# Nanobody variants against a lipoprotein target

The starting design is a nanobody (VHH) modelled against a lipoprotein, which it meets with all three complementarity-determining regions (CDRs) and one face of its framework.

Target sequence: MTEPLTTDQERAELLAHGQSRAAGLAIDPLPVVRLFTPDAHATWLLASLDPADGDTAWGVMDVGIGMPELGQIKLSDLASIVGPNKQPVMRDRYFKAVRPLSEYLRLAQENGSIVD

Starting design: EVQLVESGGGLVQPGGSLTLSCAASGFSVSNANTAWYRQAPGKKRELVAFILNEGFPWYMDSVKGRFTISRDNAKNSVYLQMNSLRAEDTAVYYCAAFDYMTGQVSWGQGTLVTVSS

A model of the two together, with the target as the first chain:
């Protein structure tokens, strides 16, 4: 059984932030969900979903190369990623955002990877 | 012993194409995250494209639809096909990899792409 990448509540929050971004509001949202590869050293802190497609997520991307950055990635693409031991992308069930997304980005760039 | 060697950079006119190659030795690209970065004069190094092991490629917005990252496991190489090149694509392009088997990050020396009329 494959667990969903977001809960219904997380998805609703991502869409609400996405609606604000689409309306041109300059908010600095708390990231909503942390996704990670258990066997491939990649992590995503997602803060919004594009309300037009419900699939394009935006947040901090860390692909394990020491250069975390803001970017977009489709949830459908994340759902298809498997690592070298056939492990899928997983949702961090314990993630609770304690900073706005901009601070997670700044700290991640200073550290070379997303910090907890 | 781990090495990434980029090639294929050069001078090209706007609208032209180049293929960058990144040959890996000392590890298998099939066991690695690989990415292309670029650094234009006076700017920070920025992520252009990546491909995770068996994952889908990702591209920065400004190159989407023009650039294609690919991996050839038999040649132990990663490529960046660059089409419809623009002056803003002028940069040194770097290949980087994270090897899952060792936990090591490696960078190539870079290859210069100049887009100028």
């Amino acid at each position: 059984m494959t667990e969903p990448l977001t809960t219904d509540q997380e998805r609703a929050e991502l869409l609400a932030h996405g609606q604000s971004r689409a309306a041109g509001l300059a908010i600095d949202p708390l990231p909503v969900v942390r996704l990670f590869t258990p066997d491939a050293h990649a992590t995503w802190l997602l803060a919004s979903l594009d309300p037009a497609d419900g699939d394009t997520a935006w947040g901090v991307m860390d692909v394990g190369i020491g250069m975390p950055e803001l970017g977009q990635i489709k949830l459908s693409d994340l759902a298809s990623i498997v690592g070298p031991n056939k492990q899928p992308v997983m949702r961090d069930r314990y993630f609770k955002a304690v900073r706005p997304l901009s601070e997670y980005l700044r700290l991640a760039q200073e550290n070379g990877s997303i910090v907890d | 012993e781990v090495q990434l060697v980029e090639s294929g950079g050069g001078l090209v006119q706007p609208g032209g194409s180049l293929t960058l190659s990144c040959a890996a030795s000392g590890f298998s690209v099939s066991n690695a995250n690989t990415a292309w970065y670029r650094q234009a004069p006076g700017k920070k190094r920025e992520l252009v494209a990546f491909i995770l092991n068996e994952g889908f490629p990702w591209y920065m917005d400004s190159v989407k639809g023009r650039f294609t990252i690919s991996r050839d496991n038999a040649k132990n190489s990663v490529y960046l096909q660059m089409n419809s090149l623009r002056a803003e694509d002028t940069a040194v392009y770097y290949c980087a990899a994270f090897d899952y088997m060792t936990g090591q990050v490696s960078w190539g020396q870079g290859t210069l792409v100049t887009v100028s009329s």

Every structure and outcome described here is computed, and none is measured. Numbering is sequential along each chain, and residues belong to the binder unless marked as the target's.

Framework residues Y37 and W107, helped by R45, A96 and V105, cover the nonpolar patch formed by target I65 and M67. In CDR1, N33 hydrogen-bonds to the backbone of target A40 and V63. CDR2 lies across target M61, V63, I73 and I81, and its E54 forms a salt bridge with target K86. In CDR3, F98 and Y100 sit around target A40 and H41.

## 1. Positions 33 and 96

With N to L at position 33 and A to F at position 96 installed, the candidate is predicted to be a far inferior binder. It has no reliable pose. Leucine cannot make the side-chain hydrogen bonds of N33, and phenylalanine may crowd target I65, so either edit could be responsible.

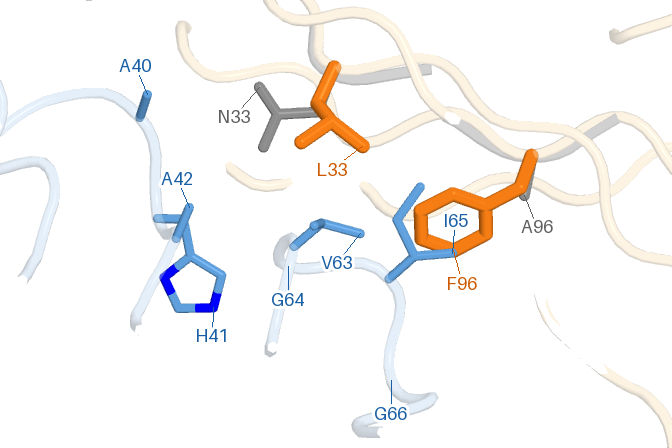
N to L at position 33 and A to F at position 96, overlaid on the earlier pose near target A40, V63 and I65, with old side chains gray, new ones orange and target residues blue. These views use one predicted model apiece and draw its polar contacts as dashes; the description keeps to bonds found in a majority of the models.

## 2. Positions 33 and 54

N to Q at position 33 and E to S at position 54 are evaluated together, and the predicted effect is strongly unfavorable. The binder cannot be placed with confidence. Glutamine keeps the amide but may hold it too far out for the target backbone, while serine gives up the charge that pairs with target K86.

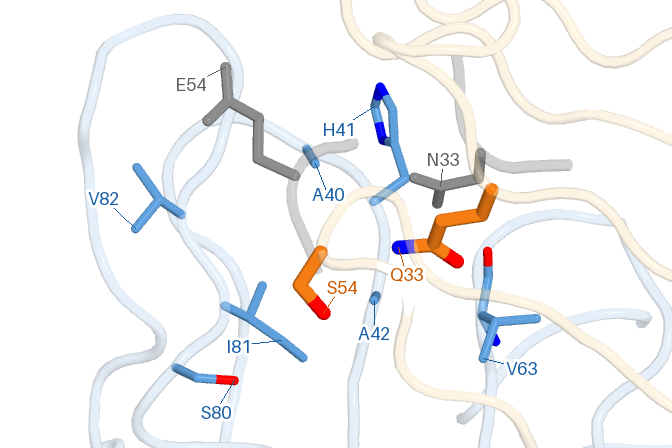
N to Q at position 33 and E to S at position 54, with target A40, V63 and I81.

## 3. Position 54

According to the model, E to W at position 54 likely has little effect on binding. The salt bridge gives way to packing against target T37, A40, I81, G83 and P84, while L52 loses target I81. Gains and losses may cancel, which suggests the salt bridge is replaceable. The starting design remains the running best.

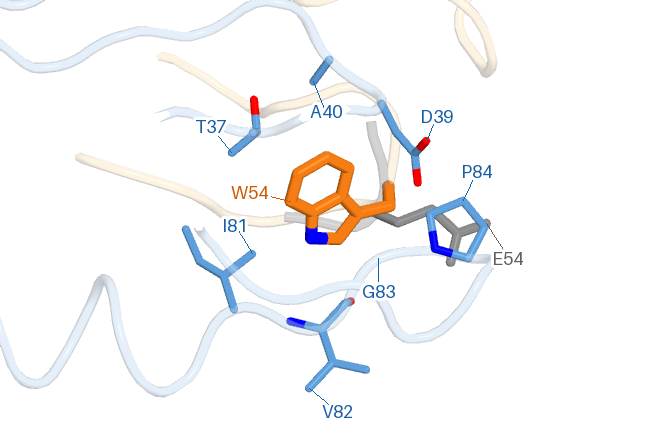
E to W at position 54, with the old binder overlaid on the new pose near target T37, A40, I81 and P84.

## 4. Positions 33 and 58

With N to Y at position 33 and W to V at position 58, the candidate is expected to bind far less well. No dependable pose emerges. Tyrosine may be too bulky for the asparagine's site, and valine may be too short to reach target M61 and I73 as W58 does.

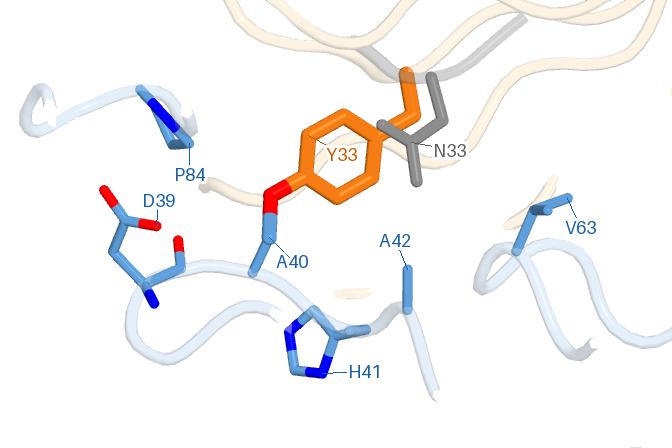
N to Y at position 33, with target A40, H41 and V63.

## 5. Positions 54 and 100

E to L at position 54 and Y to L at position 100 are assessed as a pair, and the prediction is strongly favorable. L54 trades the salt bridge for packing against target A40, I81 and G83. L100 keeps target A40 and exchanges target P84 for H41. Nearby, L52 shifts from target I81 to A40 and V63, and N53 gains a hydrogen bond to the backbone of target D39.

Moderately sized nonpolar side chains may let both loops settle around target A40, although neither edit can be credited alone. This candidate becomes the running best.

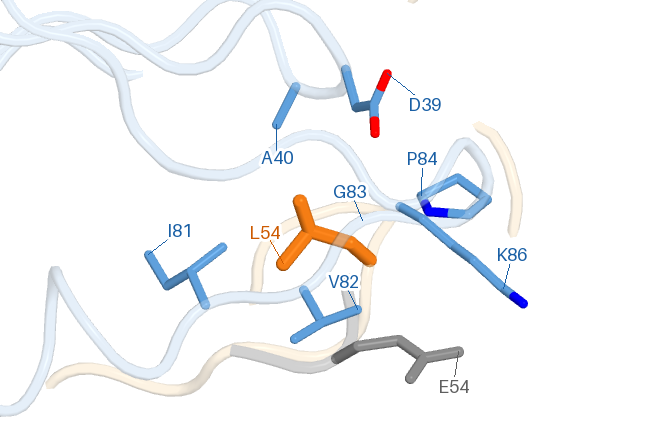
E to L at position 54, with target A40, I81, G83 and K86.

## 6. Positions 50 and 100

The model indicates that F to M at position 50 with L to I at position 100 likely diminishes binding greatly. In the running best, F50 rests on target V63, and L100 on target A40 and H41. Losing the flat ring or moving the branch toward the backbone could spoil this fit, but the pose is too uncertain to tell.

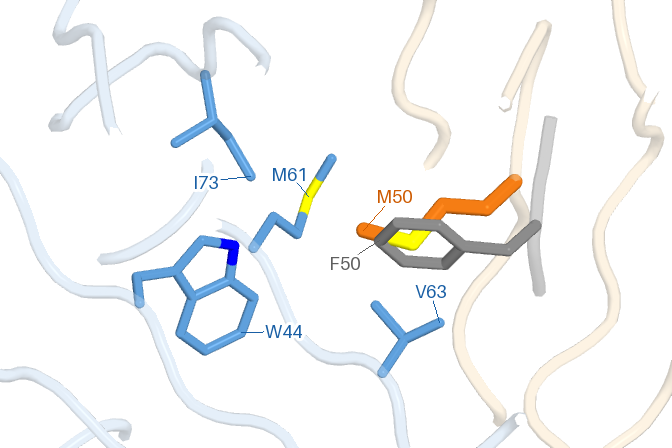
F to M at position 50, with target W44, M61, V63 and I73.

## 7. Positions 53 and 96

With N to S at position 53 and A to S at position 96 installed, the candidate is predicted to be a roughly equivalent binder. S53 loses the hydrogen bond to target D39 and only grazes that loop, while S96 still meets target I65. The bond therefore seems dispensable. The running best is unchanged.

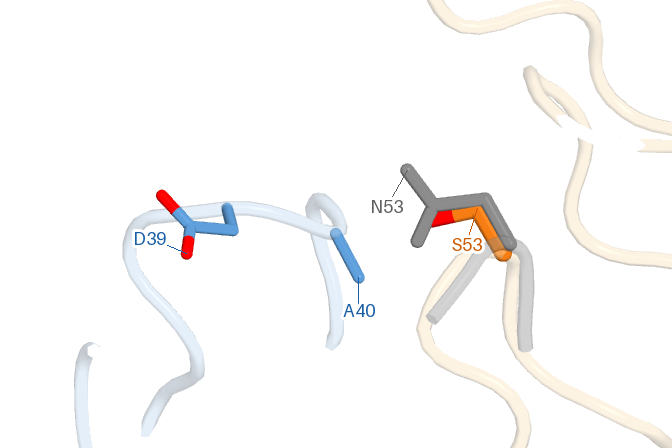
N to S at position 53, with target D39 and A40.

## 8. Positions 53 and 54

N to S at position 53 is evaluated with L to I at position 54, and the computed call is favorable. S53 again makes little contact. I54 keeps target A40 and G83 and picks up target D39 and P84 in place of I81, while L100 loses target H41. Isoleucine's branching may suit the space between these target loops, though that edit is not isolated. Both edits enter the running best.

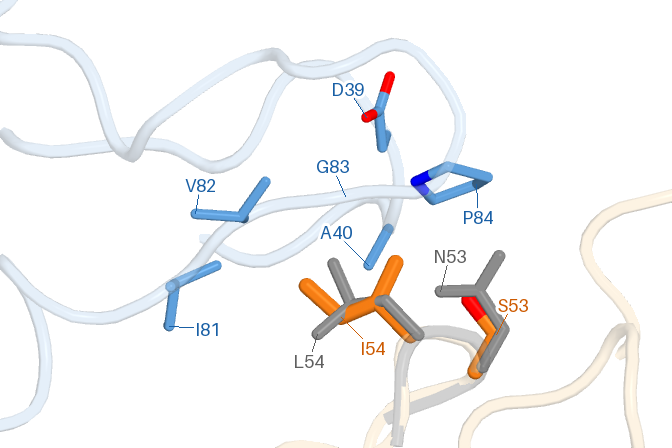
L to I at position 54 and N to S at position 53, with target D39, A40, G83 and P84.

## 9. Position 33

From what the model says, N to W at position 33 likely weakens binding severely, leaving no trustworthy pose. This single edit shows that position 33 matters in its own right. A large indole probably cannot fit where the small amide bonds to the backbone of target A40 and V63.

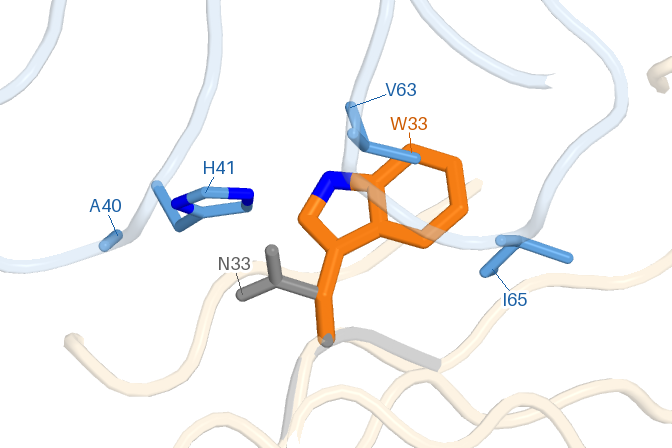
N to W at position 33, overlaid on the earlier pose near target A40, H41 and V63.

## 10. Position 56

With F to P at position 56 in place, the binder is predicted to be much poorer. F56 lies against target I73, D77 and I81, whereas proline reaches only target D77 and S80. L52 also leaves target A40 and V63. Removing the ring probably uncovers a nonpolar patch, and proline's constrained backbone may reshape CDR2.

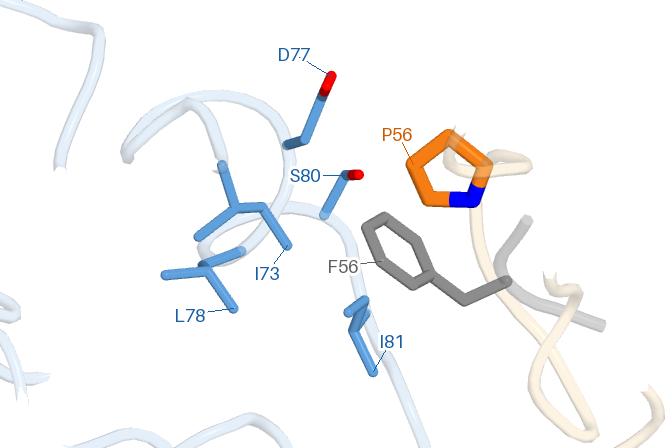
F to P at position 56, with target I73, D77, S80 and I81.

## 11. Position 105

V to W at position 105 is evaluated, and the predicted effect is strongly unfavorable. Tryptophan touches target I65 as valine does, but A96 loses that contact and the contacts of I54 rearrange. The added bulk may displace the binder from a closely fitted site.

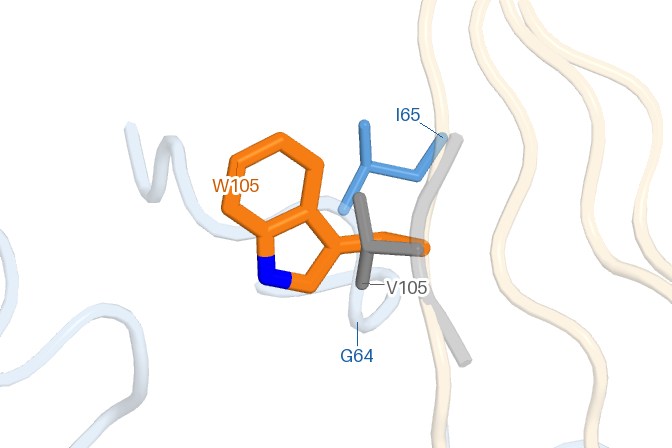
V to W at position 105, with target G64 and I65.

## 12. Position 100

According to the model, L to T at position 100 likely enhances binding. Both side chains touch target A40, and the contact changes lie elsewhere. I54 gives up target D39, G83 and P84 for a backbone hydrogen bond to target K86, and F56 gains target L78. The smaller, more polar threonine may allow CDR2 to seat better. The edit is carried into the running best.

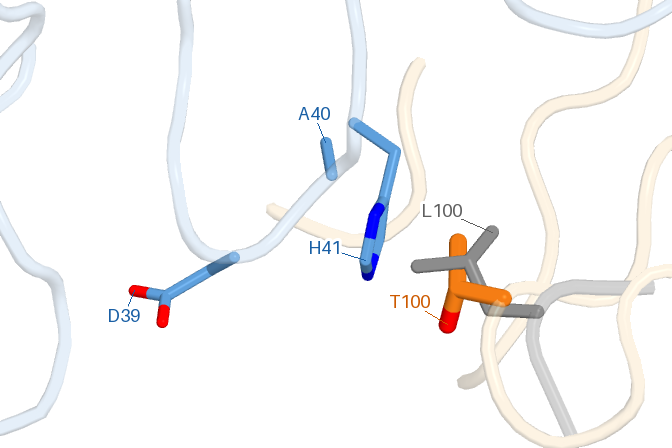
L to T at position 100, with target D39, A40 and H41.

## 13. Position 35

With A to S at position 35 installed, the candidate is expected to be an inferior binder. Alanine only brushes target I65, and serine is similarly marginal against target V63 and I65, but F98 loses its contact with target I65. A hydroxyl may be poorly accommodated in these nonpolar surroundings.

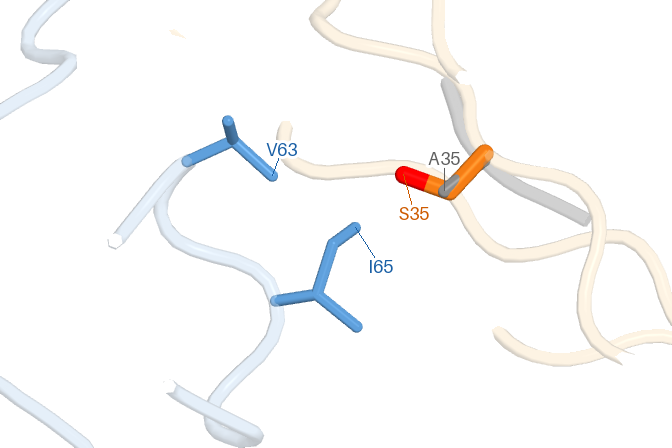
A to S at position 35, with target V63 and I65.

## 14. Positions 54 and 96

I to D at position 54 and A to W at position 96 are assessed together, and the prediction is strongly unfavorable. No reliable pose is found. Aspartate would put a charge where I54 meets target A40 and I81, and tryptophan may collide with target I65. The two effects cannot be separated.

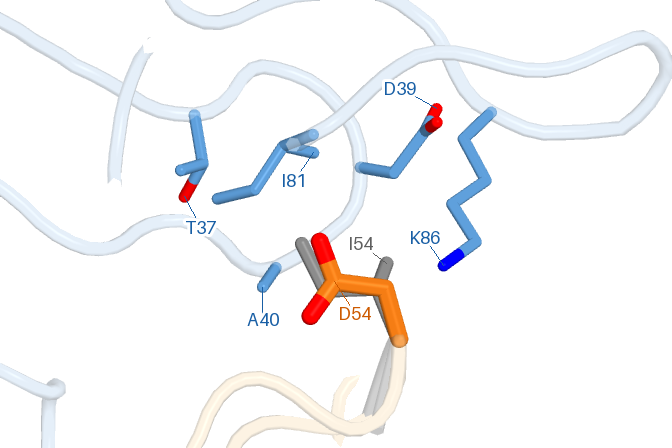
I to D at position 54, overlaid on the earlier pose near target A40, I81 and K86.

## 15. Position 56

The model indicates that F to W at position 56 likely diminishes binding greatly. Tryptophan retains the contacts with target I73, D77, L78 and I81 and adds a hydrogen bond to the backbone of target D77. The contacts do not explain the loss, and an extra hydrogen bond evidently does not guarantee a better prediction.

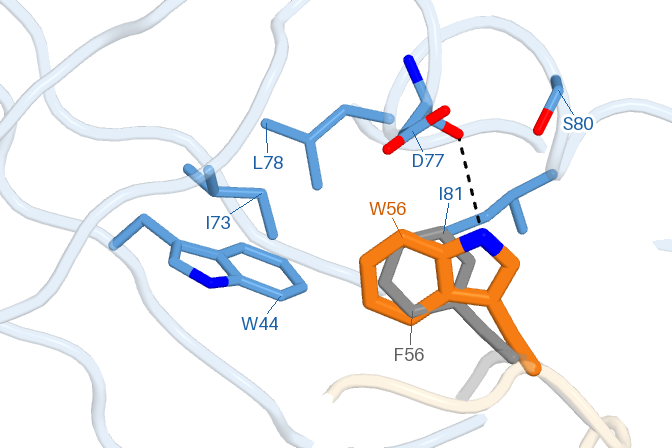
F to W at position 56, with target I73, D77, L78 and I81.

## 16. Positions 98 and 101

With F to K at position 98 and M to V at position 101, the binder is predicted to be weaker. F98 spans target H41, G64 and I65, whereas lysine keeps only target G64. I54 also loses its hydrogen bond to target K86. Position 101 has no consistent contact in either form, so lost ring packing is a plausible cause, though valine could act indirectly.

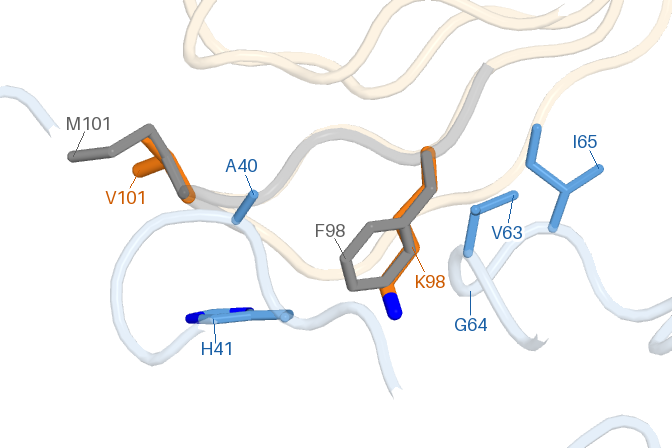
F to K at position 98 and M to V at position 101, with target H41, G64 and I65.

## 17. Positions 54 and 105

I to L at position 54 is evaluated with V to I at position 105, and the computed call is strongly unfavorable. L54 touches more of the target but lacks the backbone hydrogen bond to target K86, and F56 loses target L78. I105 stays on target I65. Both edits preserve nonpolar character, so shape probably matters at one or both sites.

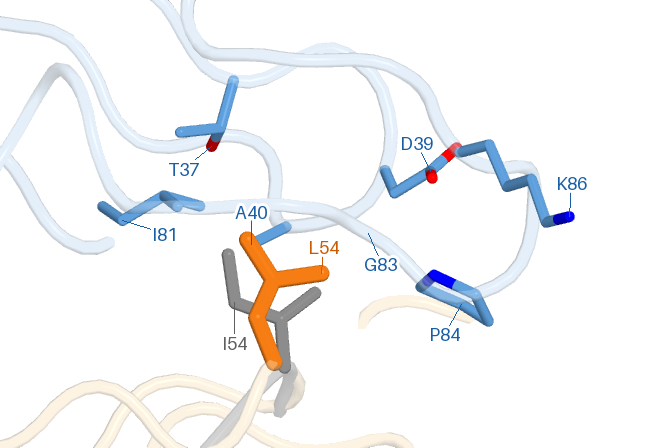
I to L at position 54, with target T37, A40, I81 and K86.

## 18. Positions 34 and 98

From what the model says, T to W at position 34 with F to Y at position 98 likely diminishes binding. Y98 keeps the ring's packing and adds a hydrogen bond to target H41, while position 34 scarcely reaches target I65 before or after. These contacts do not account for the decline.

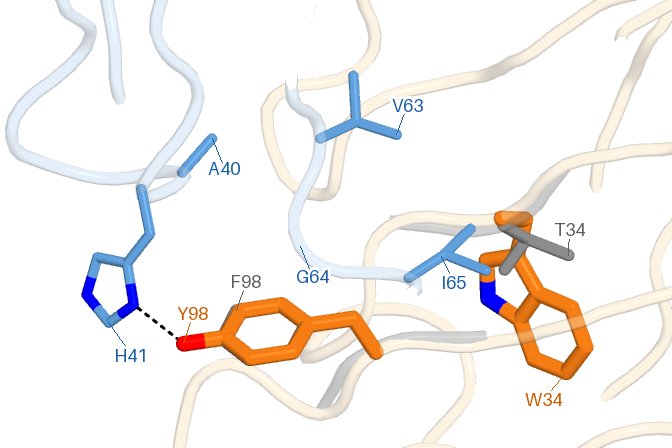
F to Y at position 98 and T to W at position 34, with target H41, G64 and I65.

## Final design and target preferences

Candidate 12 is the best overall and is predicted to bind far better than the starting design, with a confidently modelled interface. Its net edits are N to S at position 53, E to I at position 54 and Y to T at position 100.

Final design: EVQLVESGGGLVQPGGSLTLSCAASGFSVSNANTAWYRQAPGKKRELVAFILSIGFPWYMDSVKGRFTISRDNAKNSVYLQMNSLRAEDTAVYYCAAFDTMTGQVSWGQGTLVTVSS

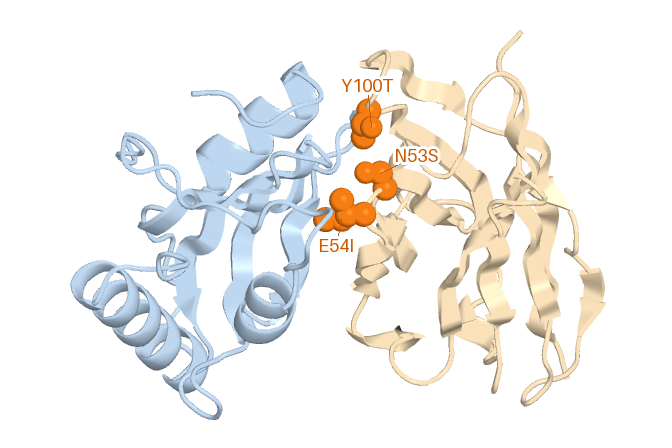
The final complex, with the target pale blue, the binder pale orange and side chains that differ from the start shown as orange spheres.

The predictions favor a closely fitted, largely nonpolar surface anchored by backbone hydrogen bonds. Position 33 calls for asparagine against target A40 and V63, while L47, I54 and W58 bond to target E69, K86 and Q72, respectively. Y37, R45 and W107 cover the patch at target I65 and M67, and F50, L52 and W58 cover that at target M61 and V63, although none of these six is varied alone.

Around target A40, the predictions favor isoleucine at position 54 and a compact threonine at 100, with serine sufficient at 53 and no need for a salt bridge to target K86. They favor phenylalanine at 56, against target I73, L78 and I81, and less certainly at 98. Near target I65, they favor small side chains: alanine at 35, alanine or serine at 96, and valine at 105. The changes to avoid are replacing N33, adding bulk beside target I65, and exchanging F56 for proline or tryptophan.